Changing a nanobody against an ATP-cone domain-containing protein

The target is an ATP-cone domain-containing protein from Candidatus Parcubacteria bacterium.

Target sequence: MITVIKKGGEVEAFNLNKIKKSLVSVIERTDLSQEKKNEIVEKITKKILKFAKRRKEIFTSEIEALILMELEKECSQAMKIWREYRLAKVENP

Starting nanobody, numbered sequentially along the chain: QVQLQESGGGLVQAGGSLRLSCAVSGSNVRKLNFDWYRQAPGKQRELVASLIGLNYRNYADSVKGRFTITRDNAKNTVYLQMNSLKPEDTAVYYCHASPAPQPSIFDMEDYWGQGTQVTVSS

Every structure and every effect on binding here is computed by a prediction model, not measured.

1. We begin with the starting nanobody as the template and change arginine 30 to aspartate in CDR1. Arg30 has no lasting contact with the target. Predicted binding is essentially unchanged. The aspartate also stays clear of the target, which probably explains why reversing the charge matters so little. We keep the template.

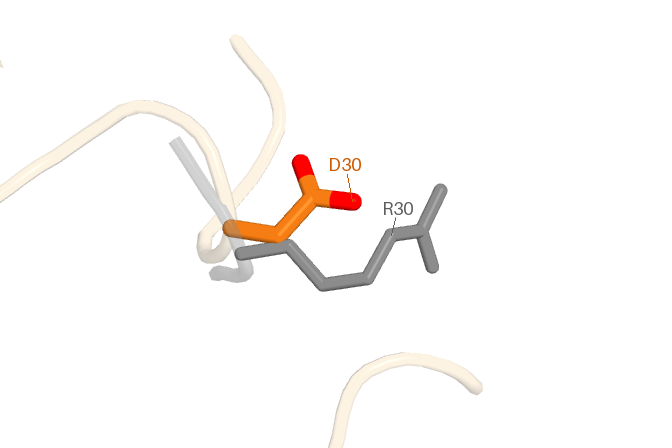
Arginine 30 to aspartate, with no target residue near enough to draw; in close-ups the old side chain is gray, the new one orange and target residues blue. Here and below, any dashes link polar atoms that lie close in one sampled model; some don't hold up in repeat predictions, and the text doesn't count them.

2. In CDR3 we change isoleucine 105 to serine. The isoleucine rests against the target's Ile63, Glu64, Ile67 and Trp82. The calculation strongly disfavors this design and finds no reliable placement for the nanobody. A small polar side chain presumably cannot fill this largely greasy patch.

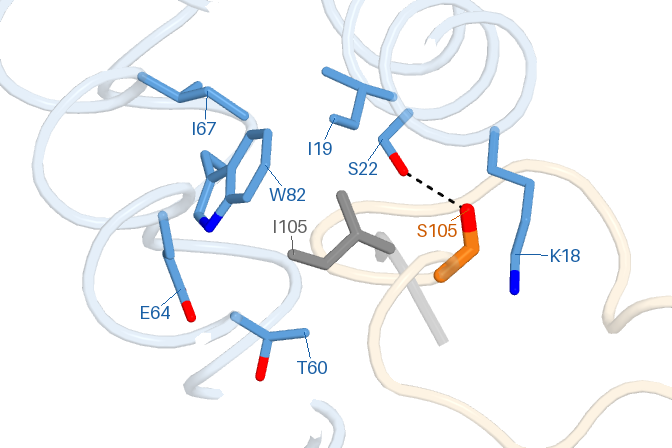
Isoleucine 105 to serine, with target residues including Glu64, Ile67 and Trp82.

3. Next is glycine 53 to alanine, in CDR2, where the glycine just grazes the target's Val24 and Glu28. Predicted binding is sharply reduced, and the docking becomes uncertain. There may be no room for even a methyl group, or the loop may need a backbone shape that only glycine adopts easily.

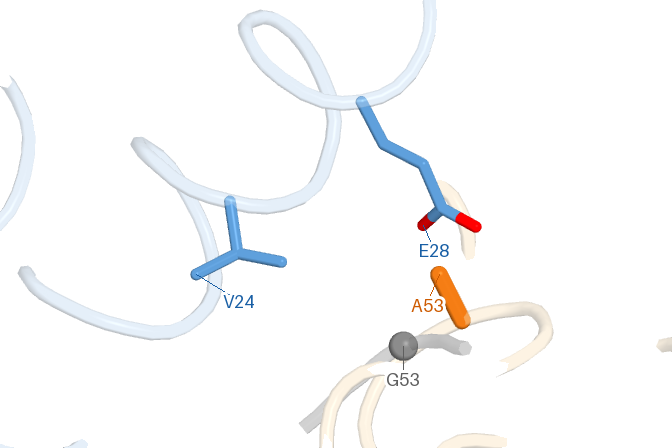
Glycine 53 to alanine, beside the target's Val24 and Glu28.

4. At the same spot, next to the target's Val24 and Glu28, we change glycine 53 to lysine. This design ranks far worse than the template, with no trustworthy complex. Lysine could in principle pair with Glu28, but that apparently cannot make up for losing the glycine.

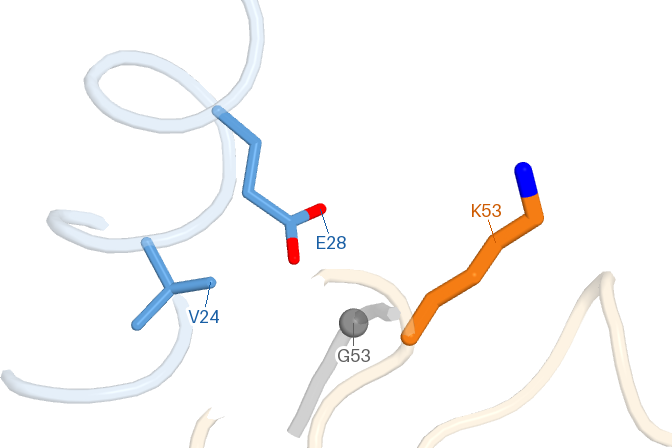
Glycine 53 to lysine, laid onto the template's pose beside the target's Val24 and Glu28.

5. We return to CDR3 and change isoleucine 105 to phenylalanine, replacing the side chain that meets the target's Ile63, Glu64, Ile67 and Trp82. Predicted binding stays about level. The ring keeps all of these except Glu64 and reaches the target's Lys18, Ile19 and Ser22, with a backbone hydrogen bond to Ser22. Meanwhile the binder's Leu54 loses its packing against the target's Glu28. Gains and losses may cancel, and the template stays.

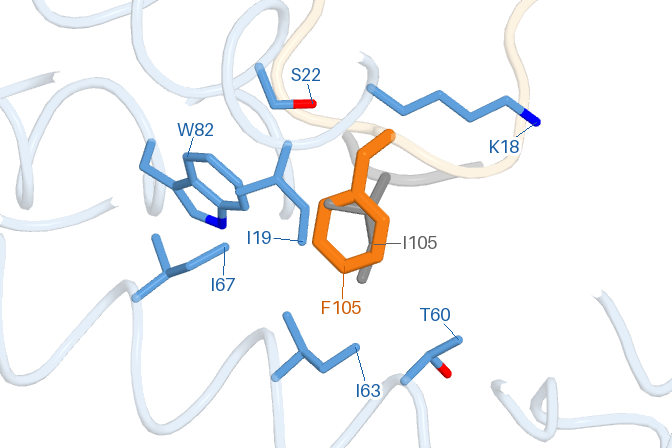
Isoleucine 105 to phenylalanine, among target residues including Ile19, Ser22, Ile63, Ile67 and Trp82.

6. Now we change aspartate 35 to threonine in CDR1. The aspartate forms a hydrogen bond with the target's Asn17 and a salt bridge with its Lys21. The change is predicted to impair binding severely, and no dependable pose emerges. Threonine is uncharged, so the likely cost is leaving Lys21 without its negative partner.

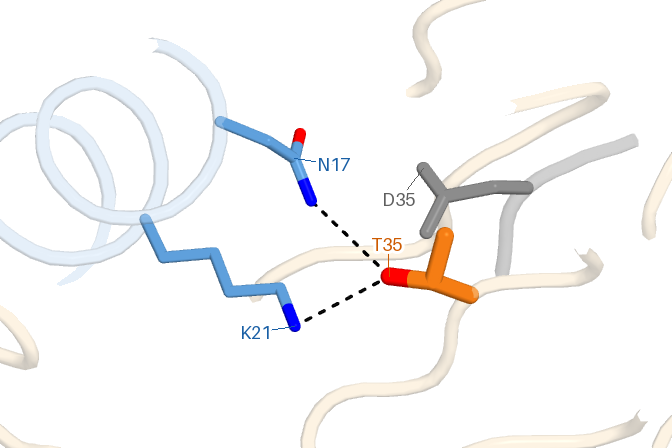
Aspartate 35 to threonine, facing the target's Asn17 and Lys21.

7. In CDR2 we change asparagine 58 to aspartate. The asparagine makes a hydrogen bond to the target's Lys20. The design ranks about the same as the template. Asp58 forms a salt bridge with that lysine, while the binder's Ile105 loses touch with the target's Trp82. A charge pair may offer little over a hydrogen bond if water competes for both. We keep the asparagine.

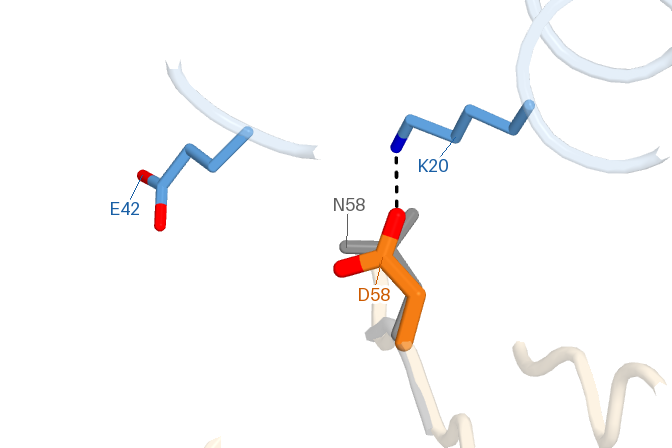
Asparagine 58 to aspartate, with the target's Lys20 and Glu42.

8. This design changes isoleucine 105 to leucine, again at the patch formed by the target's Ile63, Glu64, Ile67 and Trp82. Predicted binding is improved. Leucine lies against the target's Ser22, Glu64 and Trp82, and its backbone hydrogen-bonds to Ser22. The binder's Pro103 now also meets Ser22, and its Phe106 reaches the target's Phe14 and Asn15. Leucine is isoleucine's size but branches farther from the backbone, which may let the whole loop settle more closely. This becomes the template.

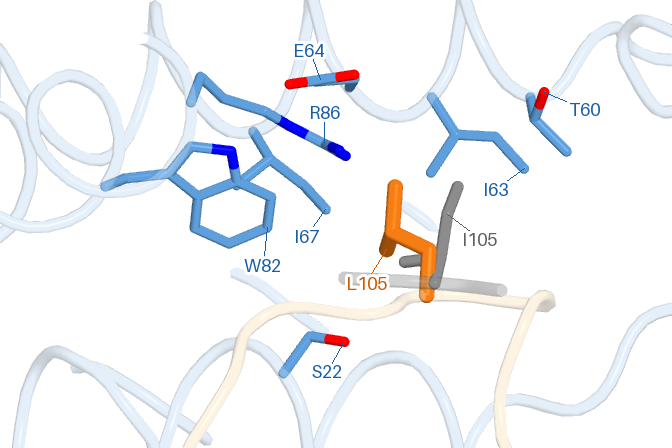
Isoleucine 105 to leucine, with target residues including Ser22, Glu64 and Trp82.

9. On that template we change glycine 53 to glutamate, where the glycine lightly brushes the target's Val24 and Glu28. The design ranks much worse. Glu53 presses against the target's Val24, Ser25 and Glu28, but the binder's Leu54 loses its backbone hydrogen bond to Glu28, and its Asn55 lets go of the target's Gln34. Charge repulsion may contribute, yet with alanine and lysine also disfavored, the simpler inference is that a side chain here disturbs the loop.

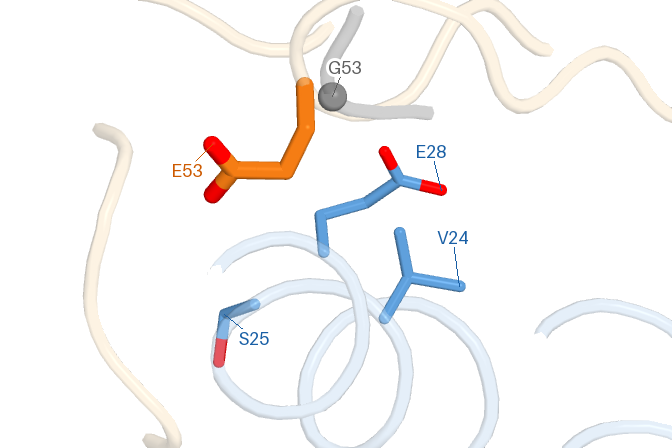
Glycine 53 to glutamate, with the target's Val24, Ser25 and Glu28.

10. Next we change leucine 105 to tyrosine. The leucine touches the target's Ser22, Glu64 and Trp82. Predicted binding is reduced. Tyrosine shifts toward the target's Val4, Lys18, Ile19, Thr60 and Ile63, and hydrogen-bonds to the backbone of its Asn15. The binder's Phe106 gives up the target's Val4 and Glu12, and its Pro103 leaves Ser22. Despite some new contacts elsewhere, the ring seems to compete for the space Phe106 uses.

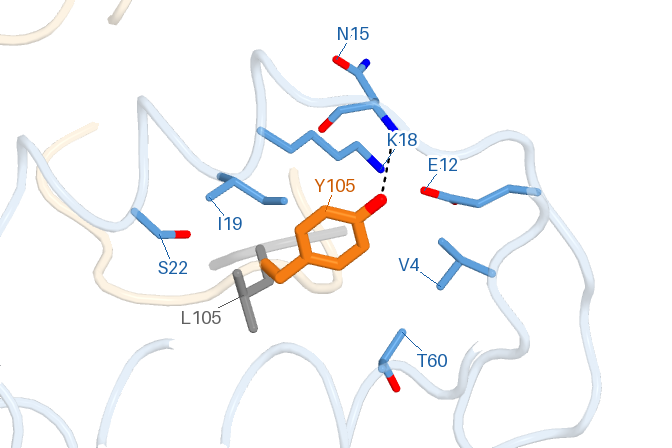
Leucine 105 to tyrosine, with target residues including Val4, Asn15, Lys18, Ile19 and Thr60.

11. We change asparagine 58 to methionine in CDR2. In this template the asparagine only skims the target's Lys20. The calculation heavily disfavors the change and cannot settle on a pose. So faint a contact hardly explains this, though aspartate's tolerance earlier suggests that the site suits short polar side chains.

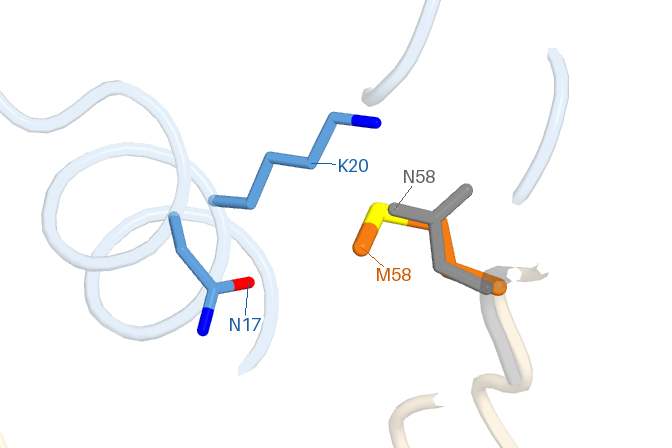
Asparagine 58 to methionine, near the target's Asn17 and Lys20.

12. In CDR1 we change asparagine 33 to glutamate. The asparagine leans on the target's Lys21. This design ranks worse. Glu33 touches the lysine without forming a salt bridge. Among shifts in CDR3, the binder's Met108 leaves the target's Lys18 and its Asp110 pairs with that residue. Since Lys21 already has the binder's Asp35 as a partner, another acid may add a desolvation cost for little return.

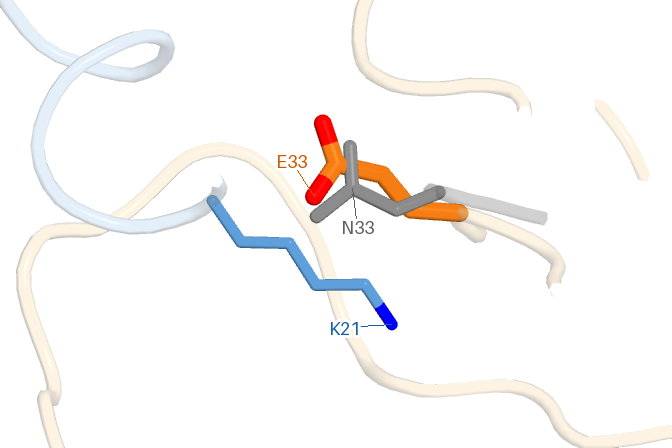
Asparagine 33 to glutamate, beside the target's Lys21.

13. Now comes isoleucine 52 to aspartate, in CDR2. The isoleucine sits against Lys20, Lys21 and Val24 on a target helix. Predicted binding drops steeply, leaving no credible docked arrangement. Neighboring lysines can make an acid look attractive, but their stems are hydrocarbon, and together with the valine they probably call for a nonpolar partner.

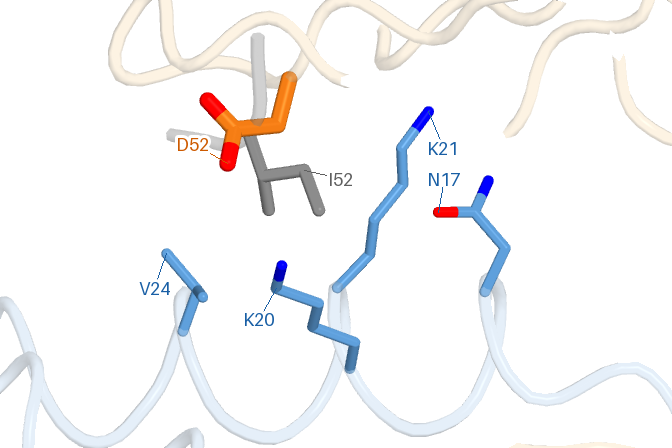
Isoleucine 52 to aspartate, with the target's Asn17, Lys20, Lys21 and Val24.

14. We change alanine 100 to proline in CDR3, where the alanine makes only glancing contact with the target's Ser25. This is predicted to impair binding. Pro100 has no persistent contact with the target. A few contacts appear elsewhere, but the binder's Pro103 loses its packing on the target's Ser22, Leu105 loses its hydrogen bond to that serine, and Phe106 leaves the target's Phe14. Proline's restricted backbone may pull the loop out of position.

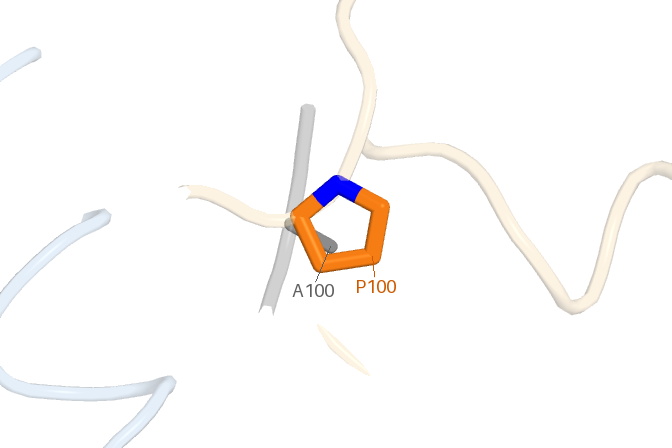
Alanine 100 to proline, with no target residue close enough to draw.

15. Back in CDR2 we change isoleucine 52 to tyrosine, at the surface made by the target's Lys20, Lys21 and Val24. The calculation disfavors it. Tyrosine covers the same residues, but the binder's Asp35 loses its hydrogen bond to the target's Asn17. The ring probably preserves nonpolar contact that aspartate could not, while its bulk disturbs the polar pairing nearby.

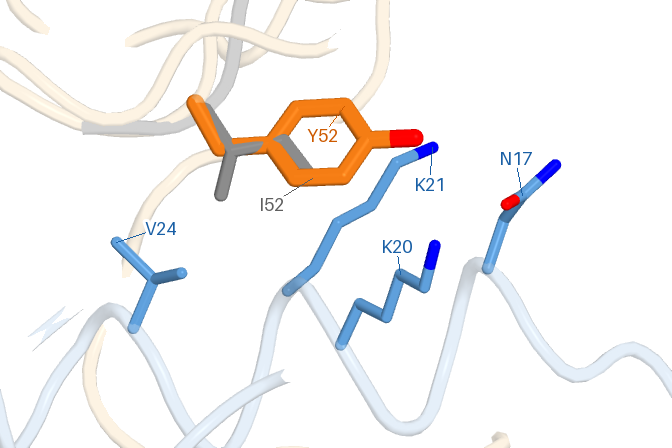
Isoleucine 52 to tyrosine, with the target's Asn17, Lys20, Lys21 and Val24.

16. In CDR3 we change proline 101 to tyrosine. The proline just brushes the target's Ser25 and Arg29. The design ranks better and becomes the template. Tyr101 itself only grazes the target's Ser25, Glu28 and Arg29. The binder's Phe106 gains contact with the target's Lys6, while its Tyr56 and Met108 lose the target's Asn38 and Lys18, respectively. These contacts do not clearly explain the gain; removing the proline may free the loop to adjust.

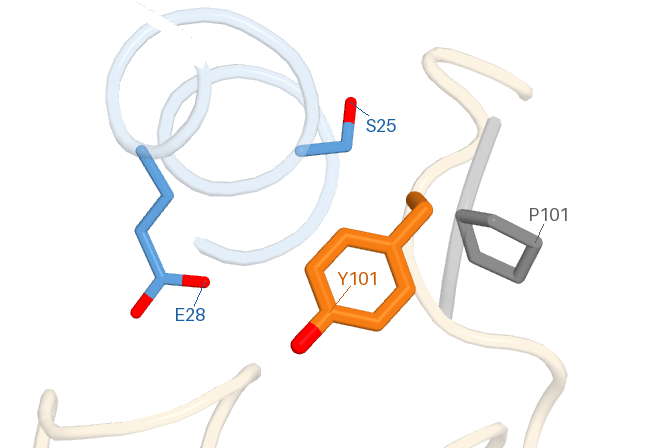
Proline 101 to tyrosine, near the target's Ser25 and Glu28.

17. We then change serine 50 to threonine in CDR2. The serine hydrogen-bonds to the target's Asn17. Predicted binding is about the same. Threonine makes only faint contact with the target's Asn17 and Lys21, so that hydrogen bond appears dispensable, perhaps because the binder's Asp35 also engages Asn17. The template keeps its serine.

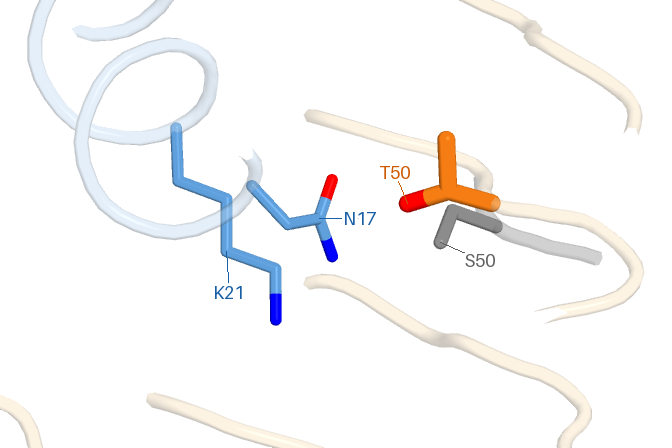
Serine 50 to threonine, with the target's Asn17 and Lys21.

18. Next is glutamine 102 to serine, in CDR3, where the glutamine lies against the target's Tyr85. The ranking hardly moves. Serine touches the same ring, suggesting that this contact does not need a long side chain. The template stays as it is.

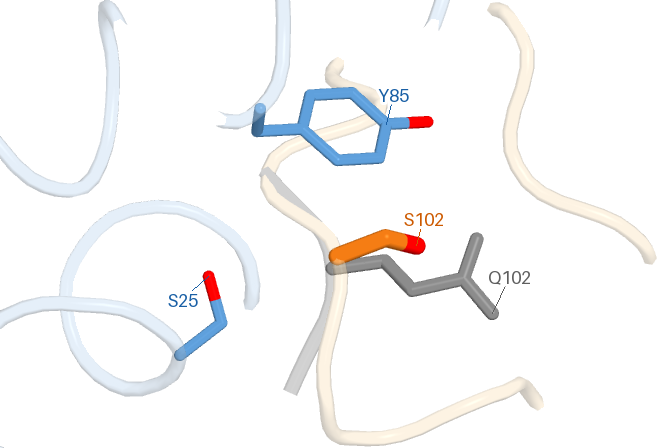
Glutamine 102 to serine, with the target's Ser25 and Tyr85.

19. We change proline 103 to tyrosine in CDR3. The proline nestles among the target's Ser22, Val26, Trp82 and Tyr85, with a backbone hydrogen bond to its Arg86. Predicted binding is reduced. Tyrosine keeps Val26 and Tyr85, reaches the target's Ser25 and Ile81 and hydrogen-bonds to its Arg29, but gives up Ser22, Trp82 and Arg86. The binder's Gln102 leaves Tyr85, and its Phe106 loses the target's Lys6, which pairs with the binder's Asp107 instead. The compact proline likely fits this hollow better and holds the loop in shape.

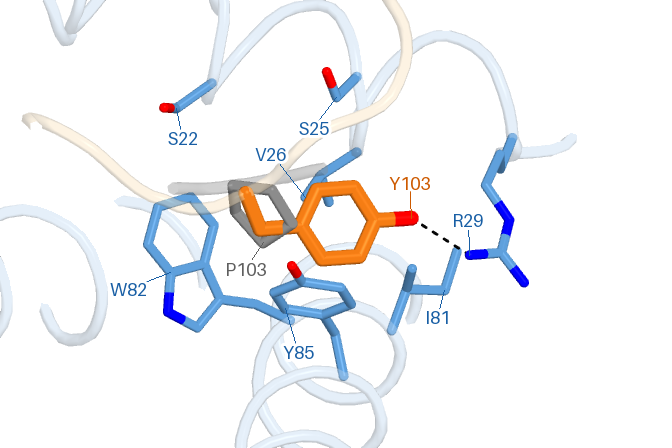
Proline 103 to tyrosine, with target residues including Val26, Arg29, Ile81, Trp82 and Tyr85.

The best design overall is number 16, which carries isoleucine 105 to leucine and proline 101 to tyrosine. It ranks far better than the starting nanobody, and its predicted interface is moderately confident.

Final sequence: QVQLQESGGGLVQAGGSLRLSCAVSGSNVRKLNFDWYRQAPGKQRELVASLIGLNYRNYADSVKGRFTITRDNAKNTVYLQMNSLKPEDTAVYYCHASPAYQPSLFDMEDYWGQGTQVTVSS

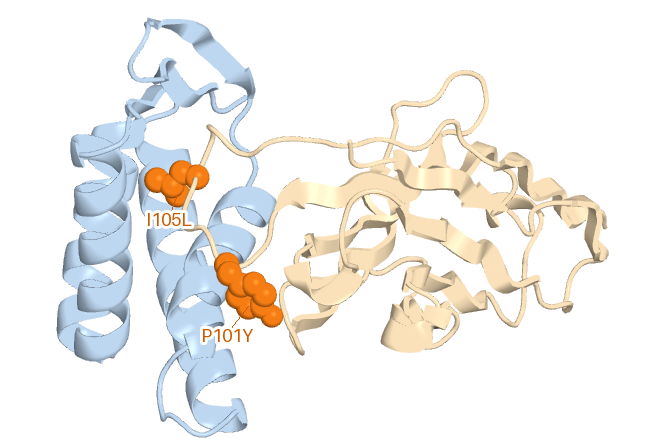
The whole final complex, with the target pale blue, the binder pale orange and the side chains that differ from the start as orange spheres.

So what does this target want? Along its helix from Asn17 to Arg29, the predictions favor a binder with aspartate at 35 to meet Asn17 and Lys21, a medium-sized nonpolar residue at 52 against Lys21 and Val24, and glycine at 53. They also prefer asparagine to glutamate at 33, and a short polar residue at 58.

In CDR3 they favor proline at 103 against the target's Val26, Trp82 and Tyr85, leucine at 105 beside its Ser22 and Trp82, and tyrosine over proline at 101. The binder's Phe106 spreads across the target's Val4, Phe14, Ile19 and Ile63, and its Tyr56 touches Val24 and Val41 and hydrogen-bonds to Glu42, although neither is tested by a change. Binder positions 30, 50 and 102 tolerate the replacements tried.

The predictions argue against adding a side chain at binder position 53, removing the charge at 35, or placing aspartate at 52, methionine at 58, proline at 100 or serine at 105. Tyrosine is also disfavored at 52, 103 and 105, where the large ring comes at the expense of its neighbors' contacts.